The starting design is a 74-residue minibinder that lays a strand along each of two stretches of its target, a cellulase family glycosylhydrolase from Streptomyces. The structures and binding effects described here come from prediction and are presumably reasonable estimates, but none has been measured.

Target sequence: MISVHYYDPWDFAGTECGTITQWGPTATNPSKTSTWGQDYLDAQLKKMHDRFVTKGYPVVIGEYGAIDKSSFDSANNGYRADFAHTIAATAKKYGEVSLYWDNGVNGQYGFGLFDRRSSTVTQPGIVSAIMSGVGQ

Starting binder sequence: GSNVILPDASSRSRYRLVVLVADRDGRVSPRELRRALRASPRLARAYPRTLAWLERAAAAGREGDDNVIHVDLR

Modelled complex:
């Protein structure tokens, strides 16, 4: 089984700074976006498909996600949802299972989608976006 | 270990979260992934070729971490 992680661009997904808070084709502020949009994402997952999936080797996106920067940009959680949706949908298109990285941190700089103590979903918008991505 | 999430639809609720235990490097074993896909008919139907491979790995006793190859996309 082949495992890959997807956090590109890291400036959006993981860098603990308020500068890059937007991603994807609907991003409205170029000063808040980085490189590597949906076409780059498709090319990376297509490369894995063409190398492995076509030869009968399963590929899993073993980690993906983006940290919460909503304290710097109120639109950030919407762009995190778009990122997760696009990864999930693109992986599904290529027959690749995608697994969201939840580090158990909810709020600023956390990947968290649910609170394990209360068993409540903390990012219902992101979870819905992932479900929509894999359902299509 | 860290956790990875595979959301799944439910007829009684909007969705449920299938939580998989990954190692420090974020690697999910074939055993963990097979368990997750078998947890739901919807997940099993979504990834039929992946599940078929995982069933063969289980039958051959090769569903551990030693059957995972991590690849860098760069």
């Amino acid at each position: 089984m082949i495992s890959v992680h997807y956090y590109d661009p890291w400036d959006f997904a993981g860098t603990e700074c308020g500068t890059i808070t937007q991603w994807g084709p609907t991003a409205t502020n170029p000063s808040k976006t980085s490189t590597w949009g949906q076409d780059y994402l498709d090319a990376q997952l297509k490369k894995m498909h063409d190398r492995f999936v076509t030869k009968g080797y399963p590929v899993v996106i073993g980690e993906y996600g983006a940290i919460d920067k909503s304290s710097f940009d109120s639109a950030n959680n919407g762009y995190r949802a778009d990122f997760a949706h696009t990864i999930a949908a693109t992986a599904k298109k290529y027959g690749e299972v995608s697994l969201y990285w939840d580090n158990g941190v909810n709020g600023q700089y956390g990947f968290g989608l649910f609170d394990r103590r209360s068993s409540t979903v903390t990012q219902p918008g992101i979870v819905s976006a992932i479900m929509s991505g894999v359902g299509q | 270990g860290s956790n990875v999430i595979l959301p799944d639809a439910s007829s009684r609720s909007r969705y449920r979260l299938v939580v998989l235990v990954a190692d420090r490097d974020g690697r999910v074993s074939p055993r963990e992934l097979r368990r997750a896909l078998r947890a739901s008919p919807r997940l099993a139907r979504a990834y039929p070729r992946t599940l078929a491979w995982l069933e063969r790995a289980a039958a051959a006793g090769r569903e551990g971490d030693d059957n995972v190859i991590h690849v860098d996309l760069r």

Near the binder's N-terminus, Asn3 and Ile5 make backbone hydrogen bonds with the target's Asp102 and Tyr100. At the other end, binder residues Asn67, Arg-flanked Val71 and the intervening Ile69 and His70 run along the target's first strand, hydrogen bonding to the backbone of Met1 and Ser3. Nonpolar side chains surround these pairings. The binder's Val4, Leu6, Leu20 and Val28 gather around target Leu99, its Pro30, Leu33 and Trp53 around target Met1, and its Leu73 lies against target Val4, Tyr6, Gln44 and Met48. Each mutant is compared with the parent, the best design up to that point.

## Mutant I5L/Y47Q

I5L/Y47Q is predicted to bind much more weakly than the parent. Leu5, in the binder's first strand, keeps the backbone bond to target Tyr100 and adds contact with Leu113. Gln47 hydrogen bonds to the target's Glu96 backbone but leaves Lys92, which the tyrosine covered. Losing the aromatic ring may be the cost, though the mutations are not separated.

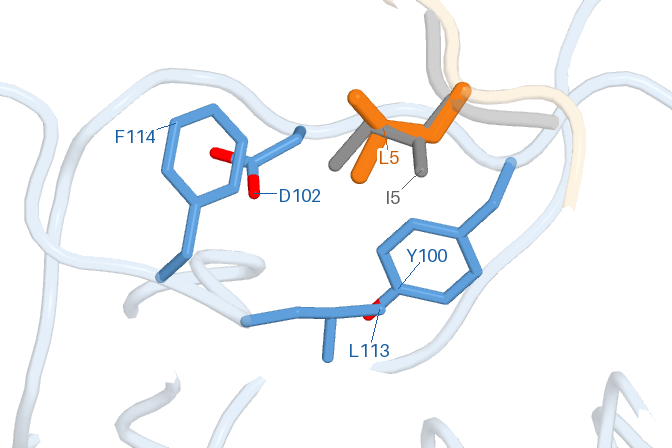
I5L beside target Tyr100, Asp102, Leu113 and Phe114, with the old side chain gray, the new one orange and target residues blue. Here and below, any dashes link polar atoms that lie close in one sampled model; the text follows the consensus of the predictions, so the two can differ.

## Mutant H70T/L73Q

With H70T/L73Q, predicted binding is much weaker. Thr70, in the binder's third strand, loses the histidine's hydrogen bond to target Ser3 and its contacts with Val4 and His5. Gln73 bonds to the target's His5 backbone but gives up Tyr6, Gln44, Lys47 and Met48. A polar amide probably suits this largely nonpolar site poorly.

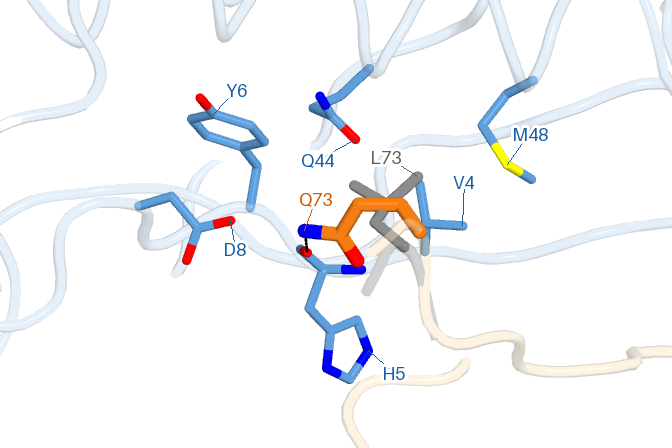
L73Q with target Val4, Tyr6, Gln44 and Met48.

## Mutant G26Y/W53H/V68I

G26Y/W53H/V68I is predicted to bind more weakly. Tyr26 loses the glycine's backbone bond to target Glu63 and finds no lasting replacement. His53, in the binder's third helix, retains target Pro58 and reaches Gly56 and Tyr57, but the smaller ring leaves Met1. Ile68 now touches that methionine, apparently without compensating.

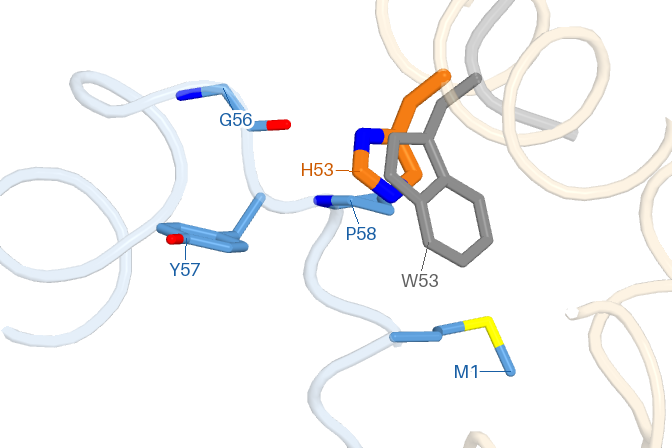
W53H with target Met1, Gly56, Tyr57 and Pro58.

## Mutant A9E/H70L

Predicted binding is weaker for A9E/H70L. Glu9, in a binder loop, makes fuller contact with target Met131 than alanine did. Leu70 lies against target Ser3 and His5, but the hydrogen bond to the Ser3 backbone is gone. Both leucine and threonine lose that bond, suggesting that histidine helps secure the strand.

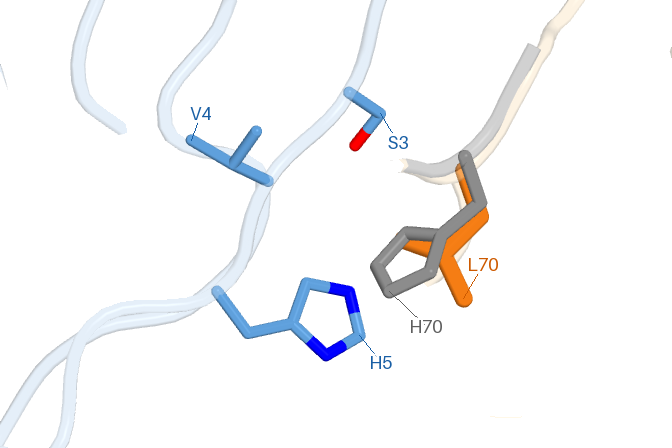
H70L with target Ser3, Val4 and His5.

## Mutant A9L/V68F

The A9L/V68F mutant is predicted to bind much more weakly. Both larger side chains gain contact, Leu9 with target Met131 and Phe68 with target Met1 and Ser3. However, the binder's Val71 leaves target Val4, and its Gly26 loses the Glu63 bond. Added bulk may disturb the neighbouring fit, but the contacts do not explain so large a drop.

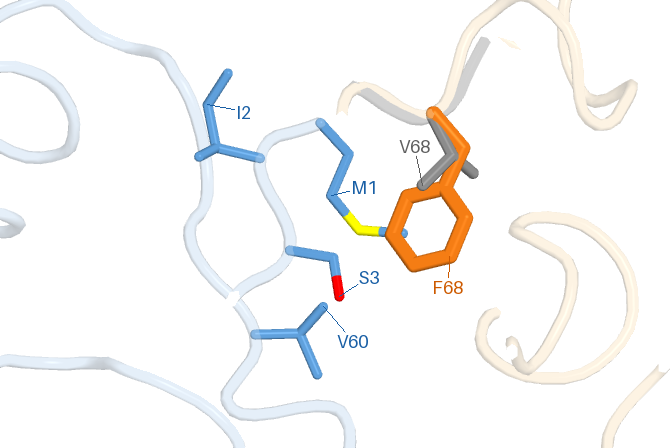
V68F with target Met1, Ile2, Ser3 and Val60.

## Mutant S2D/G26L/R42Q

For S2D/G26L/R42Q, predicted binding is much weaker. Asp2 loses the serine's contact with target Trp101, while position 42, in the binder's second helix, remains peripheral. Leu26, like tyrosine earlier, loses the bond to target Glu63 and makes no stable contact. This loop may need glycine's small size or backbone freedom.

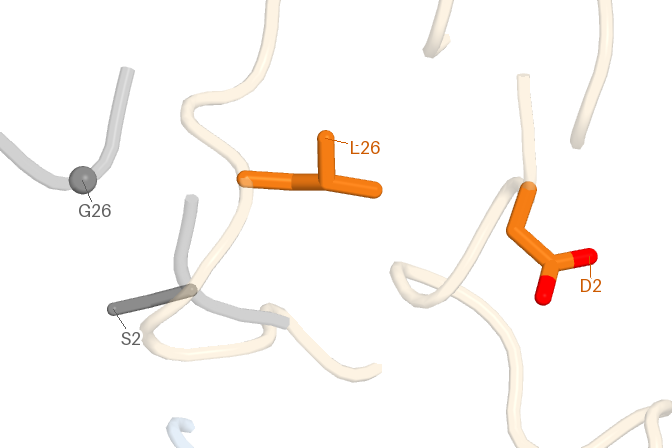
G26L and S2D, with the old binder laid onto the new pose and no target residue near enough to draw.

## Mutant I5S/V19P/R42V

I5S/V19P/R42V is predicted to bind about as tightly as the parent, which is retained. The pose shifts, and Ser5 gives up the isoleucine's contacts with target Tyr100, Asp102 and Phe114. Instead, the binder's Leu20 and Ala22 pair with the Tyr100 backbone, and Pro19 meets target Ile130 and Met131. Val42 stays marginal. A different binder segment appears to have taken over the strand pairing, which could explain the even result.

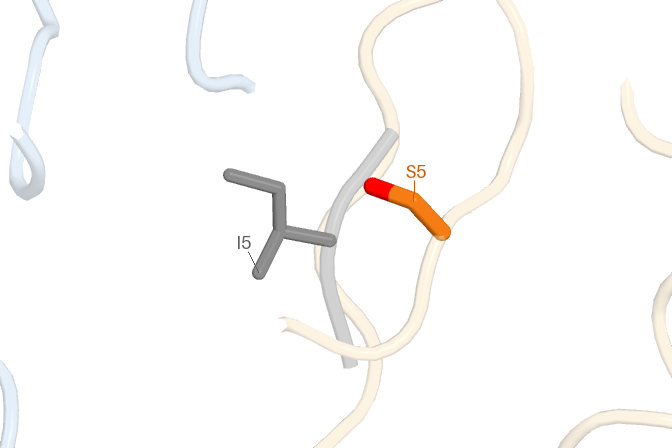
I5S, with the old binder laid onto the new pose and no target residue near enough to draw.

## Mutant S2M/I5V/A46L

S2M/I5V/A46L weakens predicted binding. Met2 only grazes target Trp101, and Val5 loses the backbone bond to target Tyr100 along with most of the isoleucine's packing. Leu46, in the binder's second helix, gains target Lys92 and Gln136. With no substitute pairing this time, the loosened first strand is a plausible cause.

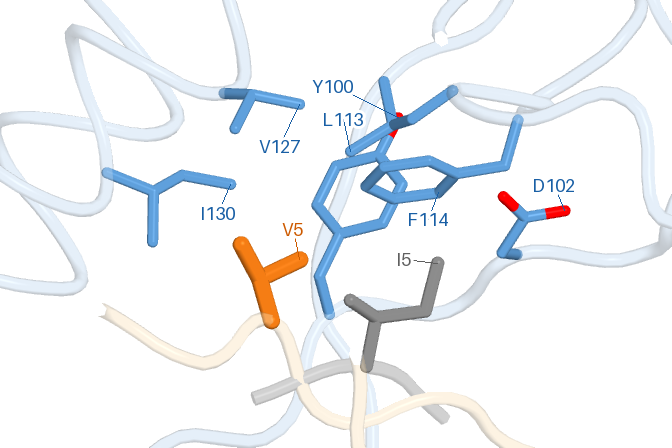
I5V with target Tyr100, Asp102, Leu113 and Phe114.

## Mutant R14P/L73I

R14P/L73I is predicted to bind more tightly and becomes the parent. Arg14 had no stable contact, whereas Pro14 rests against target Phe114 and may stiffen its loop. Ile73 preserves the leucine's contacts, consistent with a site that prefers a nonpolar side chain, and binder Arg74 reaches target Asp8. Neither mutation can be credited alone. The bond from binder Gly26 to target Glu63 disappears here too, so it seems dispensable.

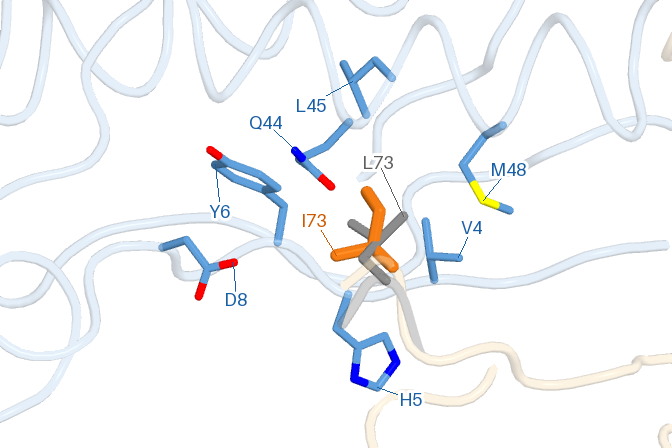
L73I with target Val4, Tyr6, Gln44 and Met48.

## Mutant D23I/R49H

Predicted binding is weaker with D23I/R49H. Ile23 replaces a loop residue with no lasting contact and only brushes target Trp101. His49, in the third helix, loses the longer arginine's hydrogen bond to the target's Val53 backbone. Binder Asn3 and Ile5 also lose their backbone bonds to target Asp102 and Tyr100, an indirect change that may account for the result.

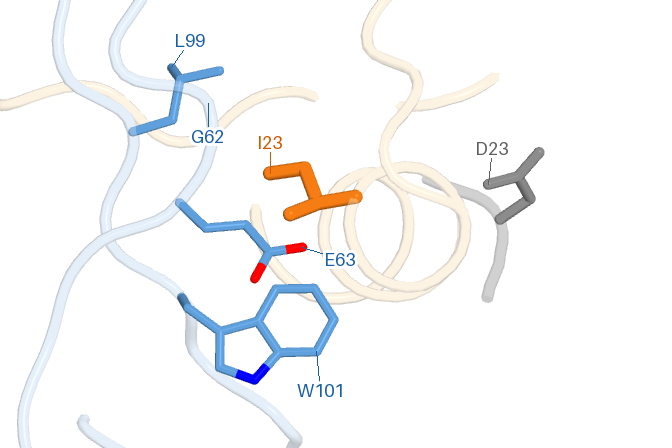
D23I with target Glu63, Leu99 and Trp101, the old binder laid onto the new pose.

## Mutant L17V/V19R/I69R

The L17V/V19R/I69R mutant is predicted to bind more tightly, and all its mutations are carried forward. Arg69 keeps the isoleucine's backbone bonds to target Met1 and Ser3 and its contact with Ile2, presumably because pairing depends on the main chain. In the second strand, Val17 makes less contact with target Val127, and Arg19 brings a positive charge near target Arg116. These contacts do not explain the gain.

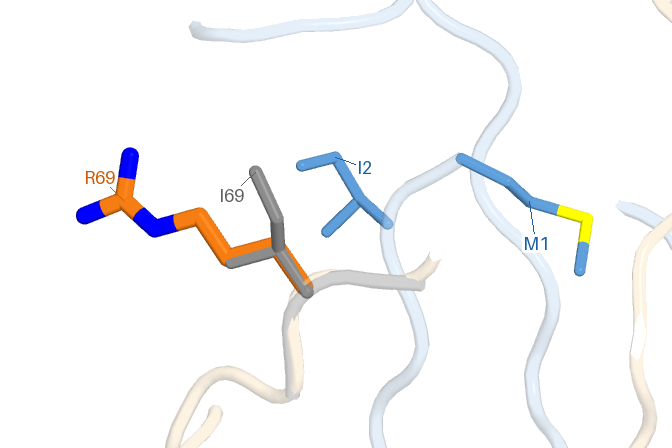
I69R with target Met1 and Ile2.

## Mutant L6G/L33W

L6G/L33W is predicted to bind much more weakly, and no reliable binding arrangement emerges. In the parent, Leu6 lies against target Leu99, while Leu33, in the first helix, lightly touches target Met1 and Val97. Glycine removes a nonpolar side chain and tends to destabilize strands, and tryptophan may be too large for its space. Either could be responsible.

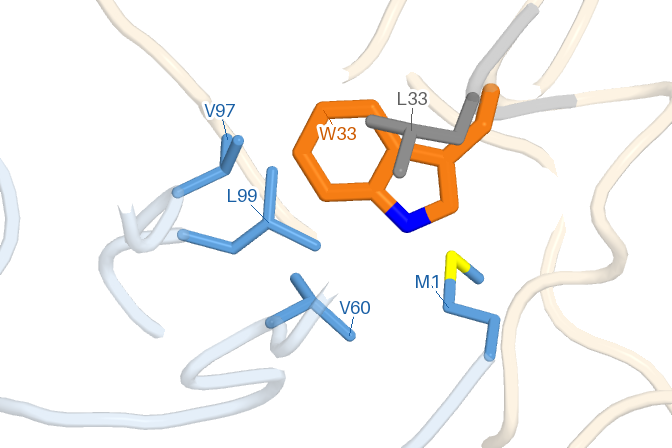
L33W with target Met1, Val60, Val97 and Leu99.

## Mutant R19K/Y47N

With R19K/Y47N, predicted binding is weaker. Lys19 keeps a positive charge near target Arg116 and adds contact with Phe114. Asn47 leaves target Lys92 and scarcely reaches Val97, and binder Ala46 loses its backbone bond to Lys92. As with glutamine, an amide seems a poor substitute for tyrosine's broad ring.

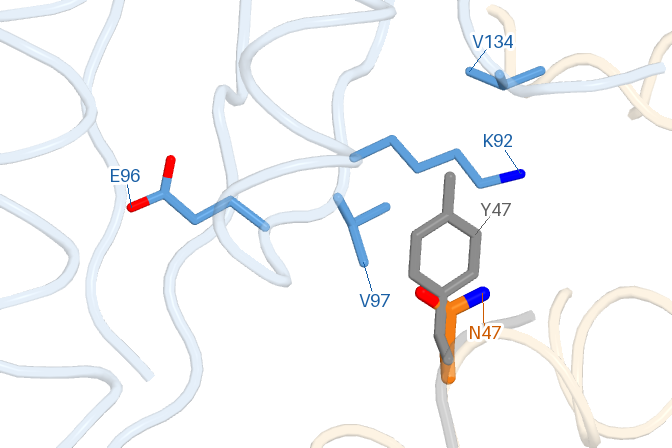
Y47N with target Lys92, Glu96, Val97 and Val134.

## Mutant V4N/A9P

Predicted binding is stronger for V4N/A9P, which becomes the parent. Asn4 retains the valine's contact with target Leu99 and adds a hydrogen bond to the target's Gly62 backbone, which valine's side chain cannot make. Pro9 loses the alanine's bond to target Gln136 but may steady its loop. Binder Tyr15 moves from target Phe114 and Ser119 onto Pro124 and Val127. The new hydrogen bond is an attractive explanation, though it is not tested alone.

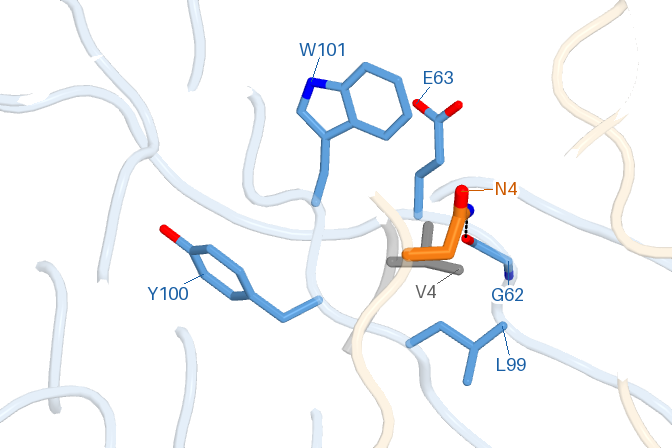
V4N with target Gly62, Glu63, Leu99 and Trp101.

## Mutant G26P/P30V

G26P/P30V is predicted to bind much more weakly. Pro26 touches target Trp101 but loses the backbone bond that glycine makes to target His5 in this parent. Val30 still contacts target Met1. Further away, binder Tyr15, Ala46 and Val71 lose contacts with target Pro124, Lys92 and Met48, respectively. Moving a proline from the first helix into the preceding loop may distort the binder's fit.

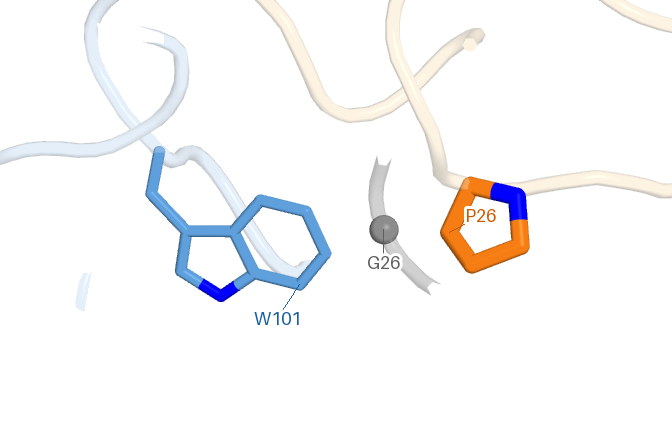
G26P with target Trp101, the old binder laid onto the new pose.

## Mutant R16Q/L33I

R16Q/L33I gives weaker predicted binding. Gln16 loses a marginal contact with target Met131, and Ile33 meets target Met1 and Val60 just as leucine did. These local changes explain little. The cost may lie elsewhere, since binder Tyr15 leaves target Pro124 and Val127 and binder Ala46 loses its bond to target Lys92.

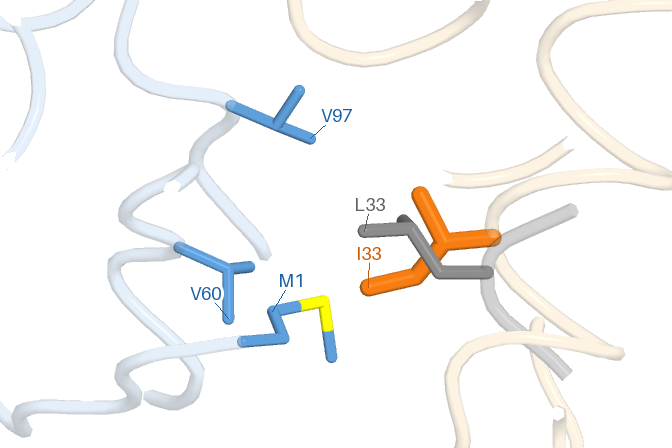
L33I with target Met1, Val60 and Val97.

## Mutant I5F/P30M

The I5F/P30M mutant is predicted to bind more weakly. Phe5 keeps the backbone bond to target Tyr100 and the contact with Phe114, but its packing shifts from Tyr100 to Asp102. Met30 remains on target Met1. Binder Tyr15 trades target Val121, Pro124 and Val127 for Phe114 and hydrogen bonds to Asp115 and Ser119, suggesting that its nonpolar seat is the more favorable one.

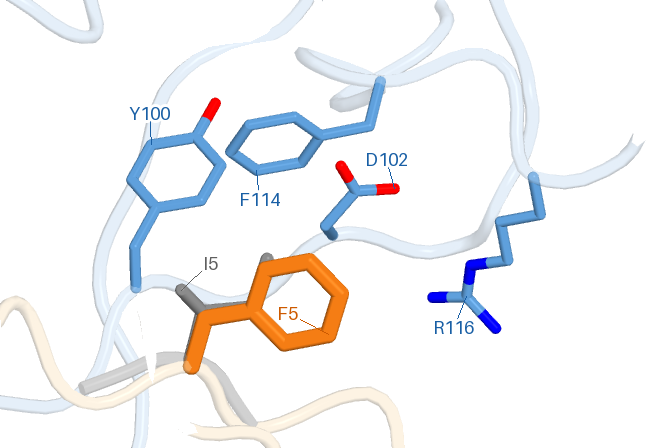
I5F with target Tyr100, Asp102, Phe114 and Arg116.

## Mutant N4E/D8S

For N4E/D8S, predicted binding is much weaker. Glu4 contacts target Leu99 and Trp101, but loses the hydrogen bond to Gly62 and places a negative charge near target Glu63. Ser8 gives up only a slight contact with target Met131. Repulsion and the loss of asparagine's hydrogen bond donor are the likelier causes.

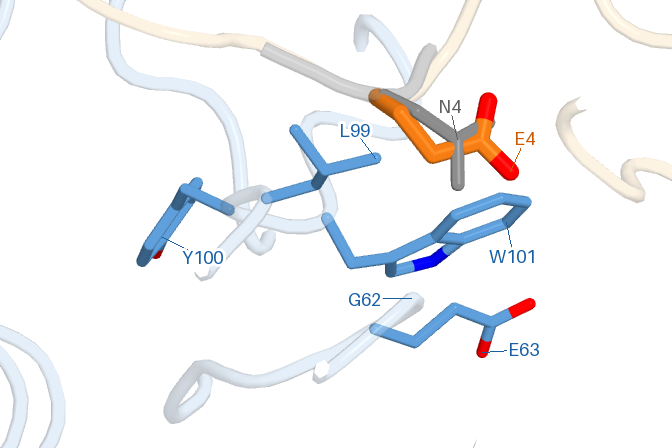
N4E with target Gly62, Glu63, Leu99 and Trp101.

## The resulting design

The best design carries V4N/A9P/R14P/L17V/V19R/I69R/L73I. It is predicted to bind much more tightly than the starting design, and its interface is modelled with confidence.

Final binder sequence: GSNNILPDPSSRSPYRVVRLVADRDGRVSPRELRRALRASPRLARAYPRTLAWLERAAAAGREGDDNVRHVDIR

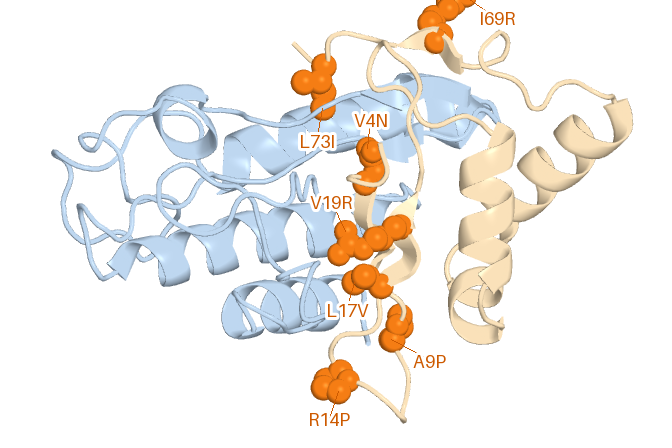
The final complex, with the target pale blue, the binder pale orange and side chains that differ from the start as orange spheres.

## What the target wants from a binder

The predictions favor backbone pairing at both ends of the binder: positions 3 and 5 with target Asp102 and Tyr100, and positions 67, 69 and 71 with target Met1 and Ser3. Position 69 accepts isoleucine or arginine, while histidine is preferred at 70 and isoleucine at 5 in this pose. At position 4, the neutral amide of asparagine suits the target's Gly62 backbone.

Around these strands, the favored side chains are mostly nonpolar. Binder Leu6, Leu20 and Val28 cover target Leu99, Pro30, Leu33 and Trp53 surround target Met1, and isoleucine or leucine at 73 fills the site by target Tyr6 and Met48. Tyrosines at 15 and 47 cover the target's Val121, Pro124 and Val127 patch and its Lys92 and Val97 patch, respectively. Loop prolines at 9 and 14 accompany predicted gains, and glycine is preferred at 26.

The predictions argue against an acidic residue at binder position 4, polar amides at 47 or 73, replacing Gly26, and combining glycine at 6 with tryptophan at 33. Extra bulk that adds local contact while loosening other contacts also tends to fare poorly. Because every mutant combines mutations, these preferences for individual positions remain inferences.